Client: The target is antibiotic biosynthesis monooxygenase from Bacillales: MFVKIYQYRIQPNKEEEYLEIQEKAAAIYAKHIDLKSVHIIYNANHSKWIQITWFKDEESYNRGIKLVNKEIERKKDLWQAFQSVLESRN

The starting nanobody, numbered sequentially along its chain, is: QVKLEESGGGLVQAGGSLRLSCAASGRTDIIYMMGWFRQTPGKERELVAAINDDGSFIHYADSVKGRFTISRDNAKSTVYLQMNSLKPEDTAVYYCAAAESWPPFDYWGPGTQVTVSS

Modelled complex:
Amino acid sequence: MFVKIYQYRIQPNKEEEYLEIQEKAAAIYAKHIDLKSVHIIYNANHSKWIQITWFKDEESYNRGIKLVNKEIERKKDLWQAFQSVLESRN
Amino acid sequence: QVKLEESGGGLVQAGGSLRLSCAASGRTDIIYMMGWFRQTPGKERELVAAINDDGSFIHYADSVKGRFTISRDNAKSTVYLQMNSLKPEDTAVYYCAAAESWPPFDYWGPGTQVTVSS
């Protein structure tokens, strides 16, 4: 079992868009890596979104992550959409 | 872990040029995307430019297109920002950032000041 944990600050009123982006991203990951689950949790104490992503193993992740990255590059709109919902202004 | 350290900031006259460097150390083998952000007092950080591991994916903010160039030297684990035709509105603290994969940038440098005088 291999787990990746990500934390984000999301712009106000962009939560639905963020969750739609995460759904599209999970579909891309699942094509190339044996993805077991994605859990998305809001931590009100730190005003952060926490993403917990569970993969079969590190070997499967390492083999597939390059393919994931290349597919996201071909979907530049998805990459830009993700940047647009992050609180890049803090 | 990944550690980032910027250099090359300073004071320059409008119309001038600067080249920023960002050296990565630690687990540099996991770095996929590198980029530059900037922040002026009282404003949020703005994505300026980003480049992937082999240079085949490059993004620029509209405000810097045609003036700034991002490049990467993987042998040195270093990303560069060549800034030409500088304007006073380019004055900011410039931050280097890195990401392991597609999720947002996880690693940040301490920043370097760029000041463009008229």

Where do they meet?

Consultant: The binder's CDR3 reaches the target's strand residues Lys4, Tyr6 and Tyr8 and the neighboring helices. CDR1 and CDR2 meet a helical face bearing the target's Lys70, Glu73 and Trp79. All structures and binding effects here are computed, not measured.

Client: What happens with aspartate 53 to glutamate, proline 103 to isoleucine and proline 104 to isoleucine?

Consultant: This variant scores far above the start and becomes the baseline. Ile103 keeps the target's Tyr6 and Tyr8, adds Phe82, and makes a backbone hydrogen bond to Gln83. Ile104 trades the target's Phe82 for Tyr6, while Glu53 remains near its like-charged Glu73. Replacing prolines frees backbone amides and may improve hydrophobic fit, but no edit is isolated.

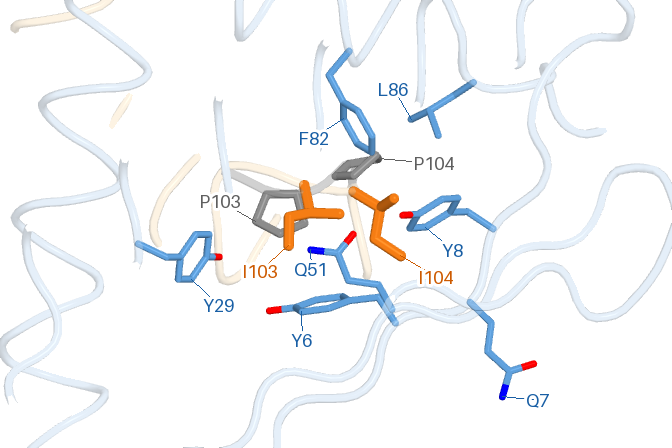
Prolines 103 and 104 to isoleucine near the target's Tyr6, Tyr8 and Phe82, with old side chains gray, new ones orange and target residues blue. These views use one predicted model apiece and draw its polar contacts as dashes; the text goes by what most predictions agree on, which may be fewer bonds.

Client: And phenylalanine 57 to tyrosine, glutamate 100 to aspartate and isoleucine 104 to threonine?

Consultant: They are predicted to be very damaging. Asp100 keeps the salt bridge to the target's Lys4, but Tyr57 leaves its Trp79, and the smaller, polar Thr104 leaves Tyr8 and Leu86. Lost hydrophobic packing may be the cost.

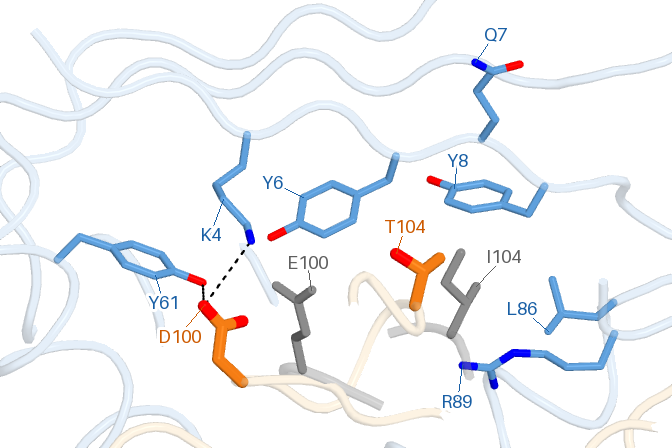
Isoleucine 104 to threonine and glutamate 100 to aspartate, near the target's Lys4, Tyr6 and Tyr8.

Client: What about phenylalanine 57 to methionine?

Consultant: It underperforms badly in silico. Met57 keeps the target's Trp79 but exchanges Glu73 for Lys76, and the binder's Leu47 loses Trp79. A flexible chain seems a poor substitute for a flat ring.

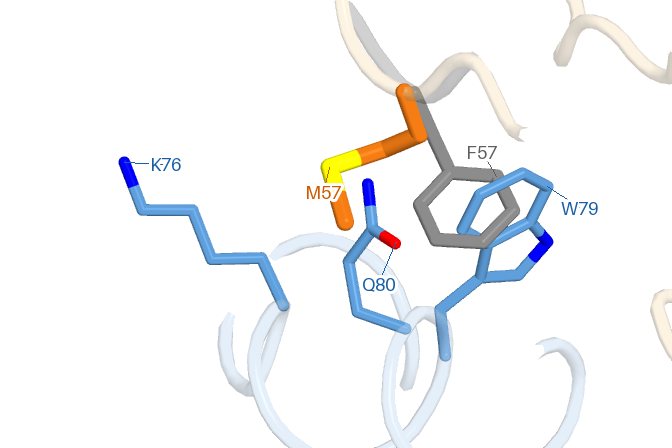
Phenylalanine 57 to methionine beside the target's Lys76 and Trp79, with the old binder laid onto the new pose.

Client: Serine 101 to arginine?

Consultant: That scores far below the baseline, with no reliable placement. Ser101 hydrogen-bonds to the target's Tyr6, in a space that may not suit a long, positive side chain.

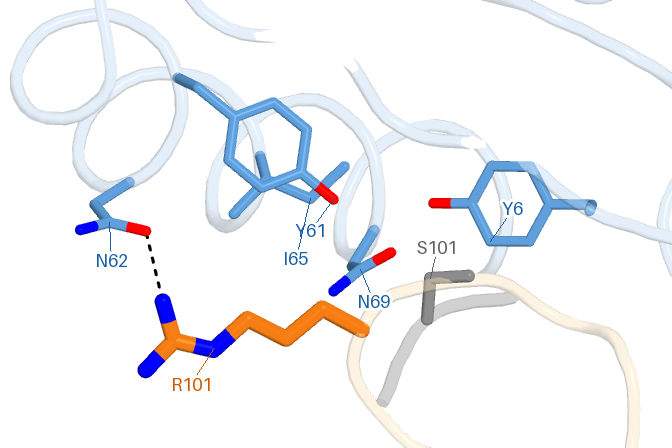
Serine 101 to arginine near the target's Tyr6, Tyr61 and Ile65.

Client: How do asparagine 52 to aspartate, phenylalanine 57 to tryptophan and serine 101 to leucine fare?

Consultant: The set is predicted to be severely damaging, and its pose is uncertain. Asn52 donates a hydrogen bond to the target's Glu73, which aspartate would probably repel, though either bulkier replacement could also contribute.

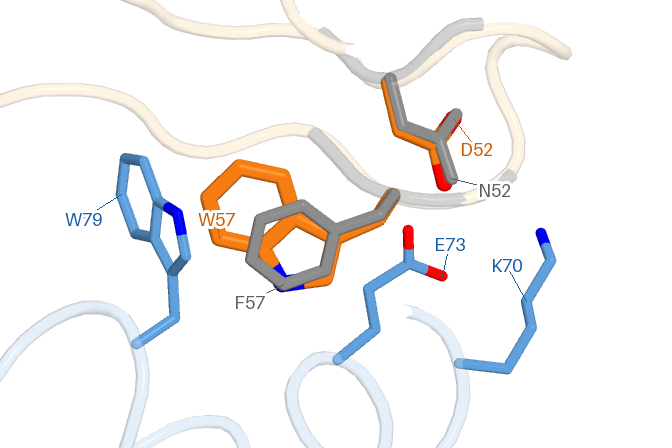
Phenylalanine 57 to tryptophan and asparagine 52 to aspartate, laid onto the baseline pose near the target's Glu73 and Trp79.

Client: And alanine 50 to leucine?

Consultant: It scores far lower and yields no trustworthy complex. Ala50 lies against the target's Trp79, apparently without room for leucine.

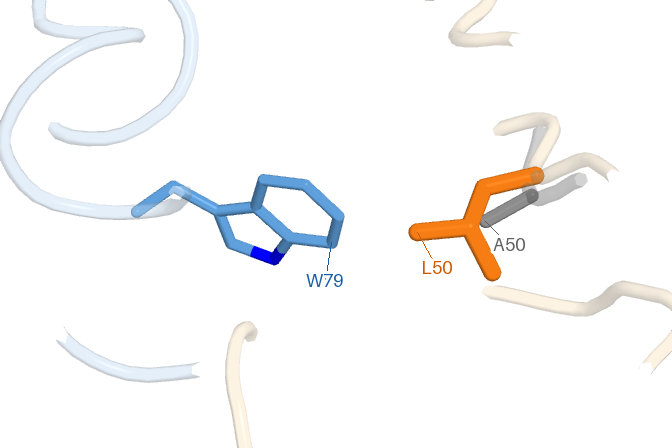
Alanine 50 to leucine beside the target's Trp79.

Client: Take tyrosine 32 to arginine, isoleucine 103 to histidine and phenylalanine 105 to tyrosine.

Consultant: This variant underperforms heavily in silico, without a dependable pose. It alters the binder's contacts with the target's Glu73, Phe82 and Trp79 at once, so the cause is unclear.

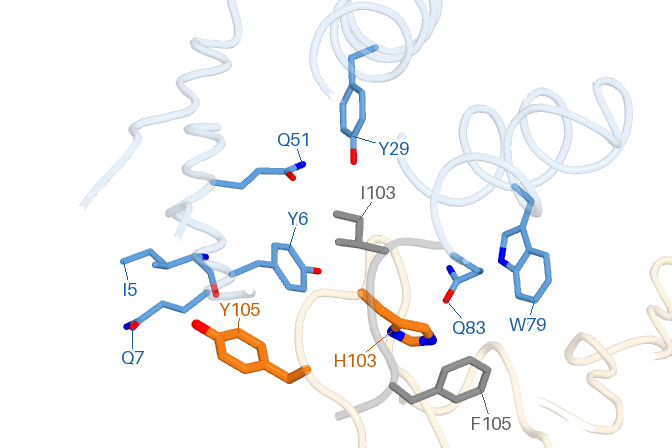
Isoleucine 103 to histidine and phenylalanine 105 to tyrosine, laid onto the baseline pose near the target's Tyr6 and Trp79.

Client: What of tyrosine 32 to tryptophan, phenylalanine 57 to tyrosine and isoleucine 103 to arginine?

Consultant: Together they score far below the baseline. Both aromatics keep their partners, but Arg103 gives up the target's Tyr8 and Phe82 for hydrogen bonds to Gln22 and Gln51. These may not repay burying a charge among rings.

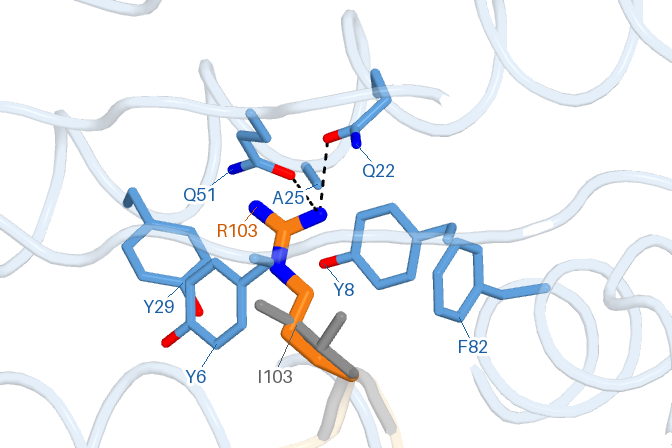
Isoleucine 103 to arginine near the target's Tyr8, Gln22, Gln51 and Phe82.

Client: Glutamate 100 to glutamine, isoleucine 104 to leucine and phenylalanine 105 to tyrosine?

Consultant: The combination is predicted to be highly damaging. Neutral Gln100 replaces the salt bridge to the target's Lys4 with a hydrogen bond, Leu104 trades its Leu86 for Phe82, and Tyr105 loses Trp79. The binder also shifts, obscuring each edit's share.

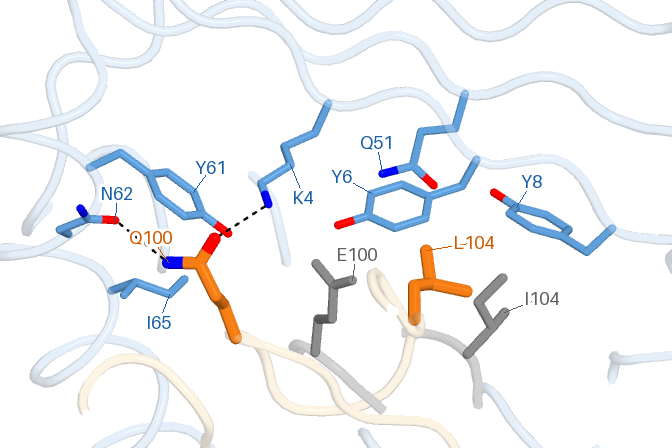
Isoleucine 104 to leucine and glutamate 100 to glutamine, near the target's Lys4, Tyr6 and Tyr8.

Client: How about tyrosine 32 to asparagine, phenylalanine 57 to leucine and isoleucine 103 to leucine?

Consultant: In silico, they underperform by a wide margin. Asn32 and Leu57 keep their partners, but the pose moves and Leu103 loses the target's Tyr6, Tyr8 and Gln83. Shape may matter as much as hydrophobicity.

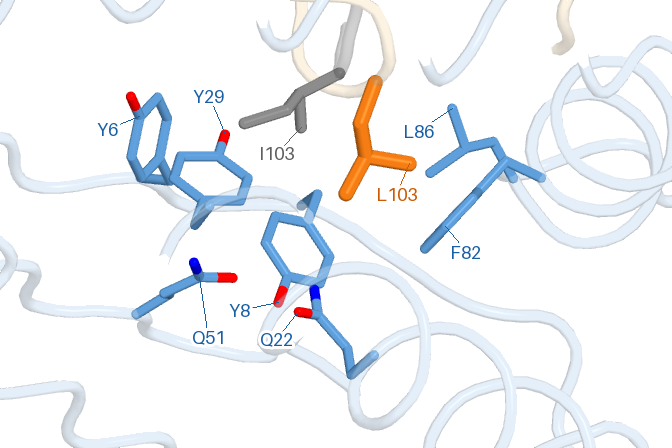
Isoleucine 103 to leucine near the target's Tyr6, Tyr8 and Phe82.

Client: And tyrosine 32 to leucine, phenylalanine 57 to tyrosine and phenylalanine 105 to glycine?

Consultant: These score far lower, with no convincing arrangement. Leucine cannot reproduce Tyr32's hydrogen bond to the target's Glu73, and glycine removes a ring touching its Trp79. Either might matter.

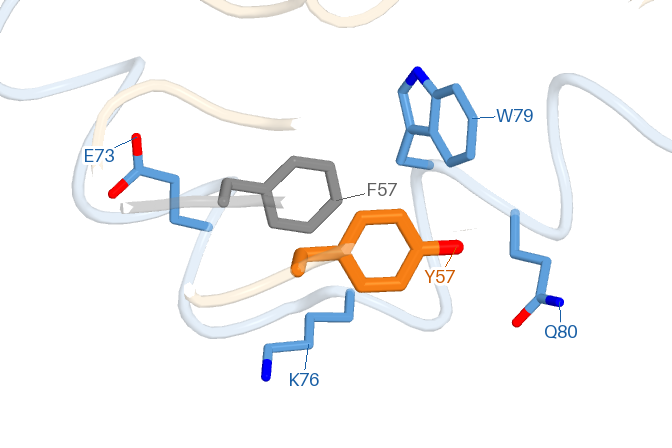
Phenylalanine 57 to tyrosine near the target's Glu73, Lys76 and Trp79.

Client: What does tyrosine 32 to methionine do alone?

Consultant: It is predicted to be very damaging, leaving the placement unresolved. Tyr32 rests on the target's Asn69 and hydrogen-bonds to Glu73, so its ring, hydroxyl or both appear important.

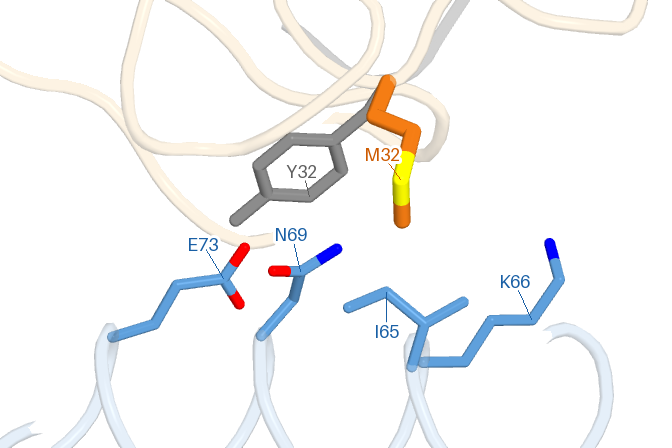
Tyrosine 32 to methionine near the target's Asn69 and Glu73.

Client: Serine 101 to aspartate?

Consultant: This outperforms the baseline in silico and replaces it. Asp101 keeps the hydrogen bond to the target's Tyr6, adds one to Tyr61, and nestles against Tyr6 and Ile65. A short carboxylate suits tyrosine hydroxyls, plausibly outweighing the packing that the binder's Ile103 and Ile104 shed.

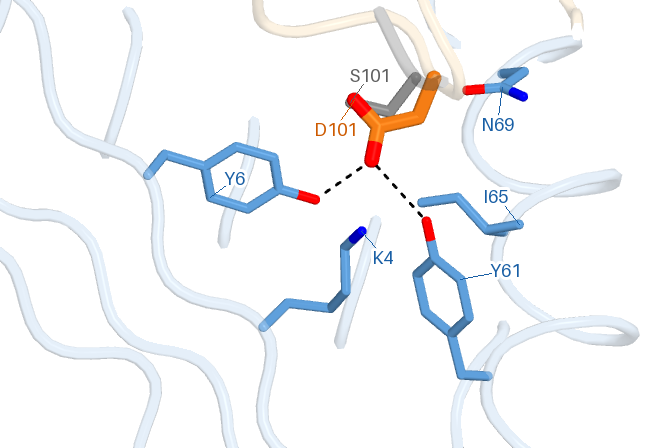
Serine 101 to aspartate near the target's Tyr6, Tyr61 and Ile65.

Client: And alanine 50 to valine?

Consultant: It scores below the new baseline. Val50 still touches the target's Trp79, but the binder's Trp102 loses its backbone hydrogen bond to Gln83. As with leucine, extra bulk seems unwelcome.

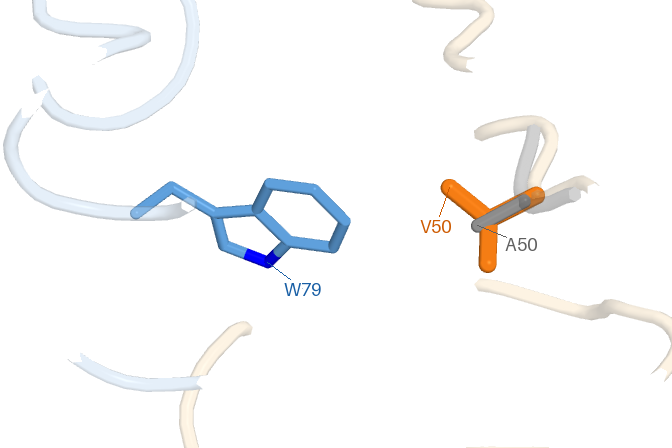
Alanine 50 to valine beside the target's Trp79.

Client: Consider aspartate 101 to threonine, tryptophan 102 to tyrosine and phenylalanine 105 to methionine.

Consultant: That variant underperforms sharply in silico. Thr101 loses the hydrogen bonds to the target's Tyr6 and Tyr61, and Tyr102 reaches its Gln51 but leaves Ala25 and Phe82, perhaps underfilling the pocket. Position 105 makes little contact either way.

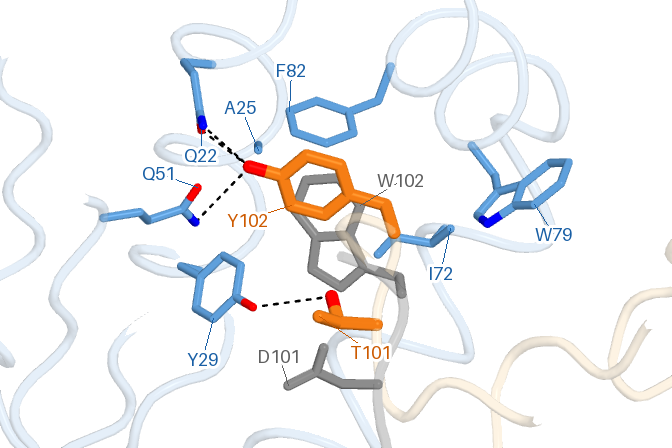
Tryptophan 102 to tyrosine and aspartate 101 to threonine, with the target's Ala25, Tyr29 and Phe82.

Client: What about glutamate 53 to serine, phenylalanine 57 to aspartate and aspartate 101 to tyrosine?

Consultant: They score far below the baseline, and no credible pose emerges. Possible causes include losing Glu53's salt bridge to the target's Lys70, putting an acid near its Glu73, and crowding its Tyr6.

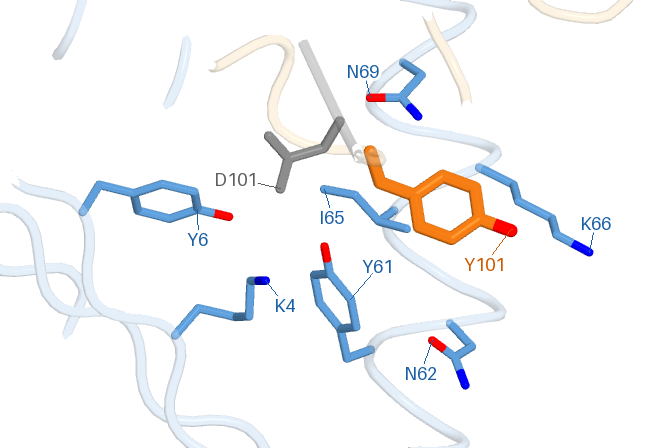
Aspartate 101 to tyrosine, laid onto the baseline pose near the target's Tyr6 and Tyr61.

Client: And phenylalanine 57 to tyrosine by itself?

Consultant: It is predicted to be tolerated, scoring about level, so the baseline stays. The ring loses the target's Lys76 but keeps Glu73 and Trp79. This suggests that the accompanying edits drive the earlier losses involving Tyr57.

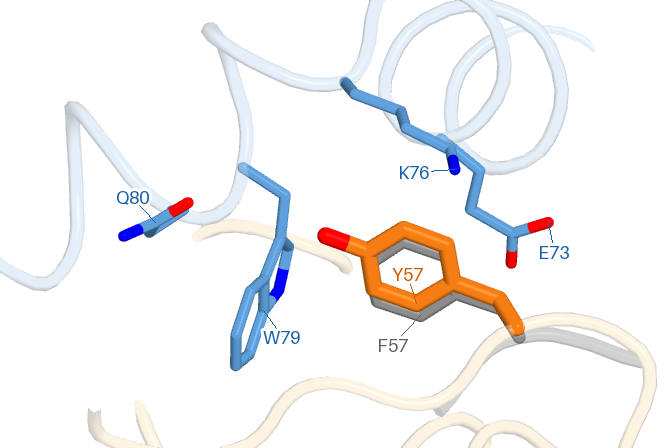
Phenylalanine 57 to tyrosine beside the target's Glu73, Lys76 and Trp79.

Client: Phenylalanine 57 to histidine?

Consultant: That scores below the baseline. His57 keeps the target's Glu73 and Trp79 and hydrogen-bonds to Glu73's backbone, but loses Lys76, while the binder's Ala50 leaves Trp79. A smaller, more polar ring probably fits less well.

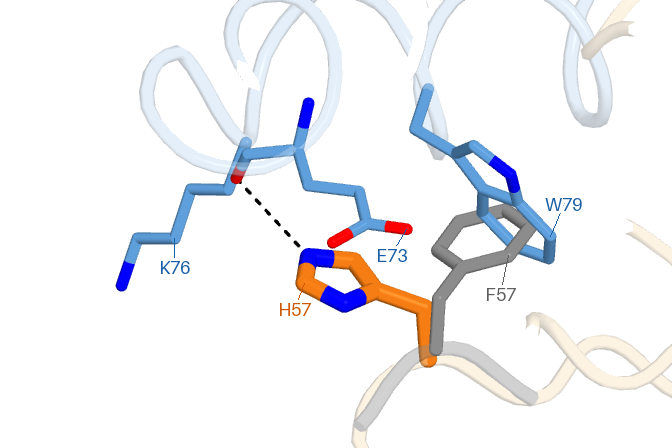
Phenylalanine 57 to histidine near the target's Glu73 and Trp79, with the old binder laid onto the new pose.

Client: Which design comes out best?

Consultant: The one carrying Glu53, Asp101, Ile103 and Ile104, which scores far above the start with a confidently predicted interface: QVKLEESGGGLVQAGGSLRLSCAASGRTDIIYMMGWFRQTPGKERELVAAINEDGSFIHYADSVKGRFTISRDNAKSTVYLQMNSLKPEDTAVYYCAAAEDWIIFDYWGPGTQVTVSS

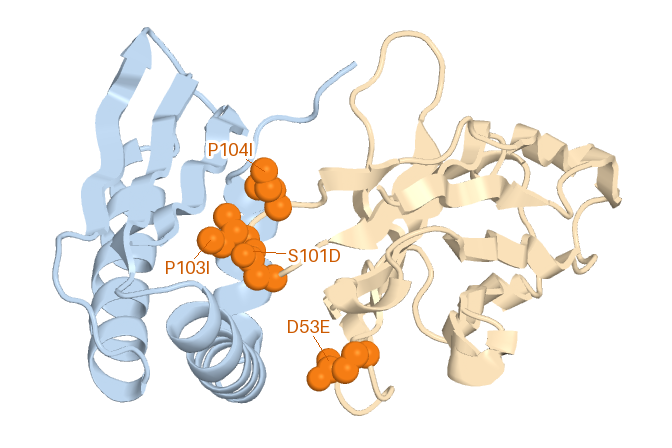
The final complex, with the target pale blue, the binder pale orange and the changed side chains as orange spheres.

Client: What does this target want from a binder?

Consultant: In CDR3, the predictions favor aspartate at 101 for the target's Tyr6 and Tyr61. They also favor an acid at 100 for its Lys4, tryptophan at 102 among Ala25, Tyr29, Ile72 and Phe82, and isoleucines at 103 and 104 over its aromatic patch, though these are only assessed in combinations.

Along the helical face, they favor tyrosine at 32, little bulk at 50, and phenylalanine or tyrosine at 57. The best design also keeps Asn52 against the target's Glu73, and acids at 53 and 54 by its Lys70.

The clearest things to avoid are arginine at 101, valine or leucine at 50, methionine at 32, and methionine or histidine at 57. Polar replacements at 103 and 104 also look unfavorable, on less direct evidence.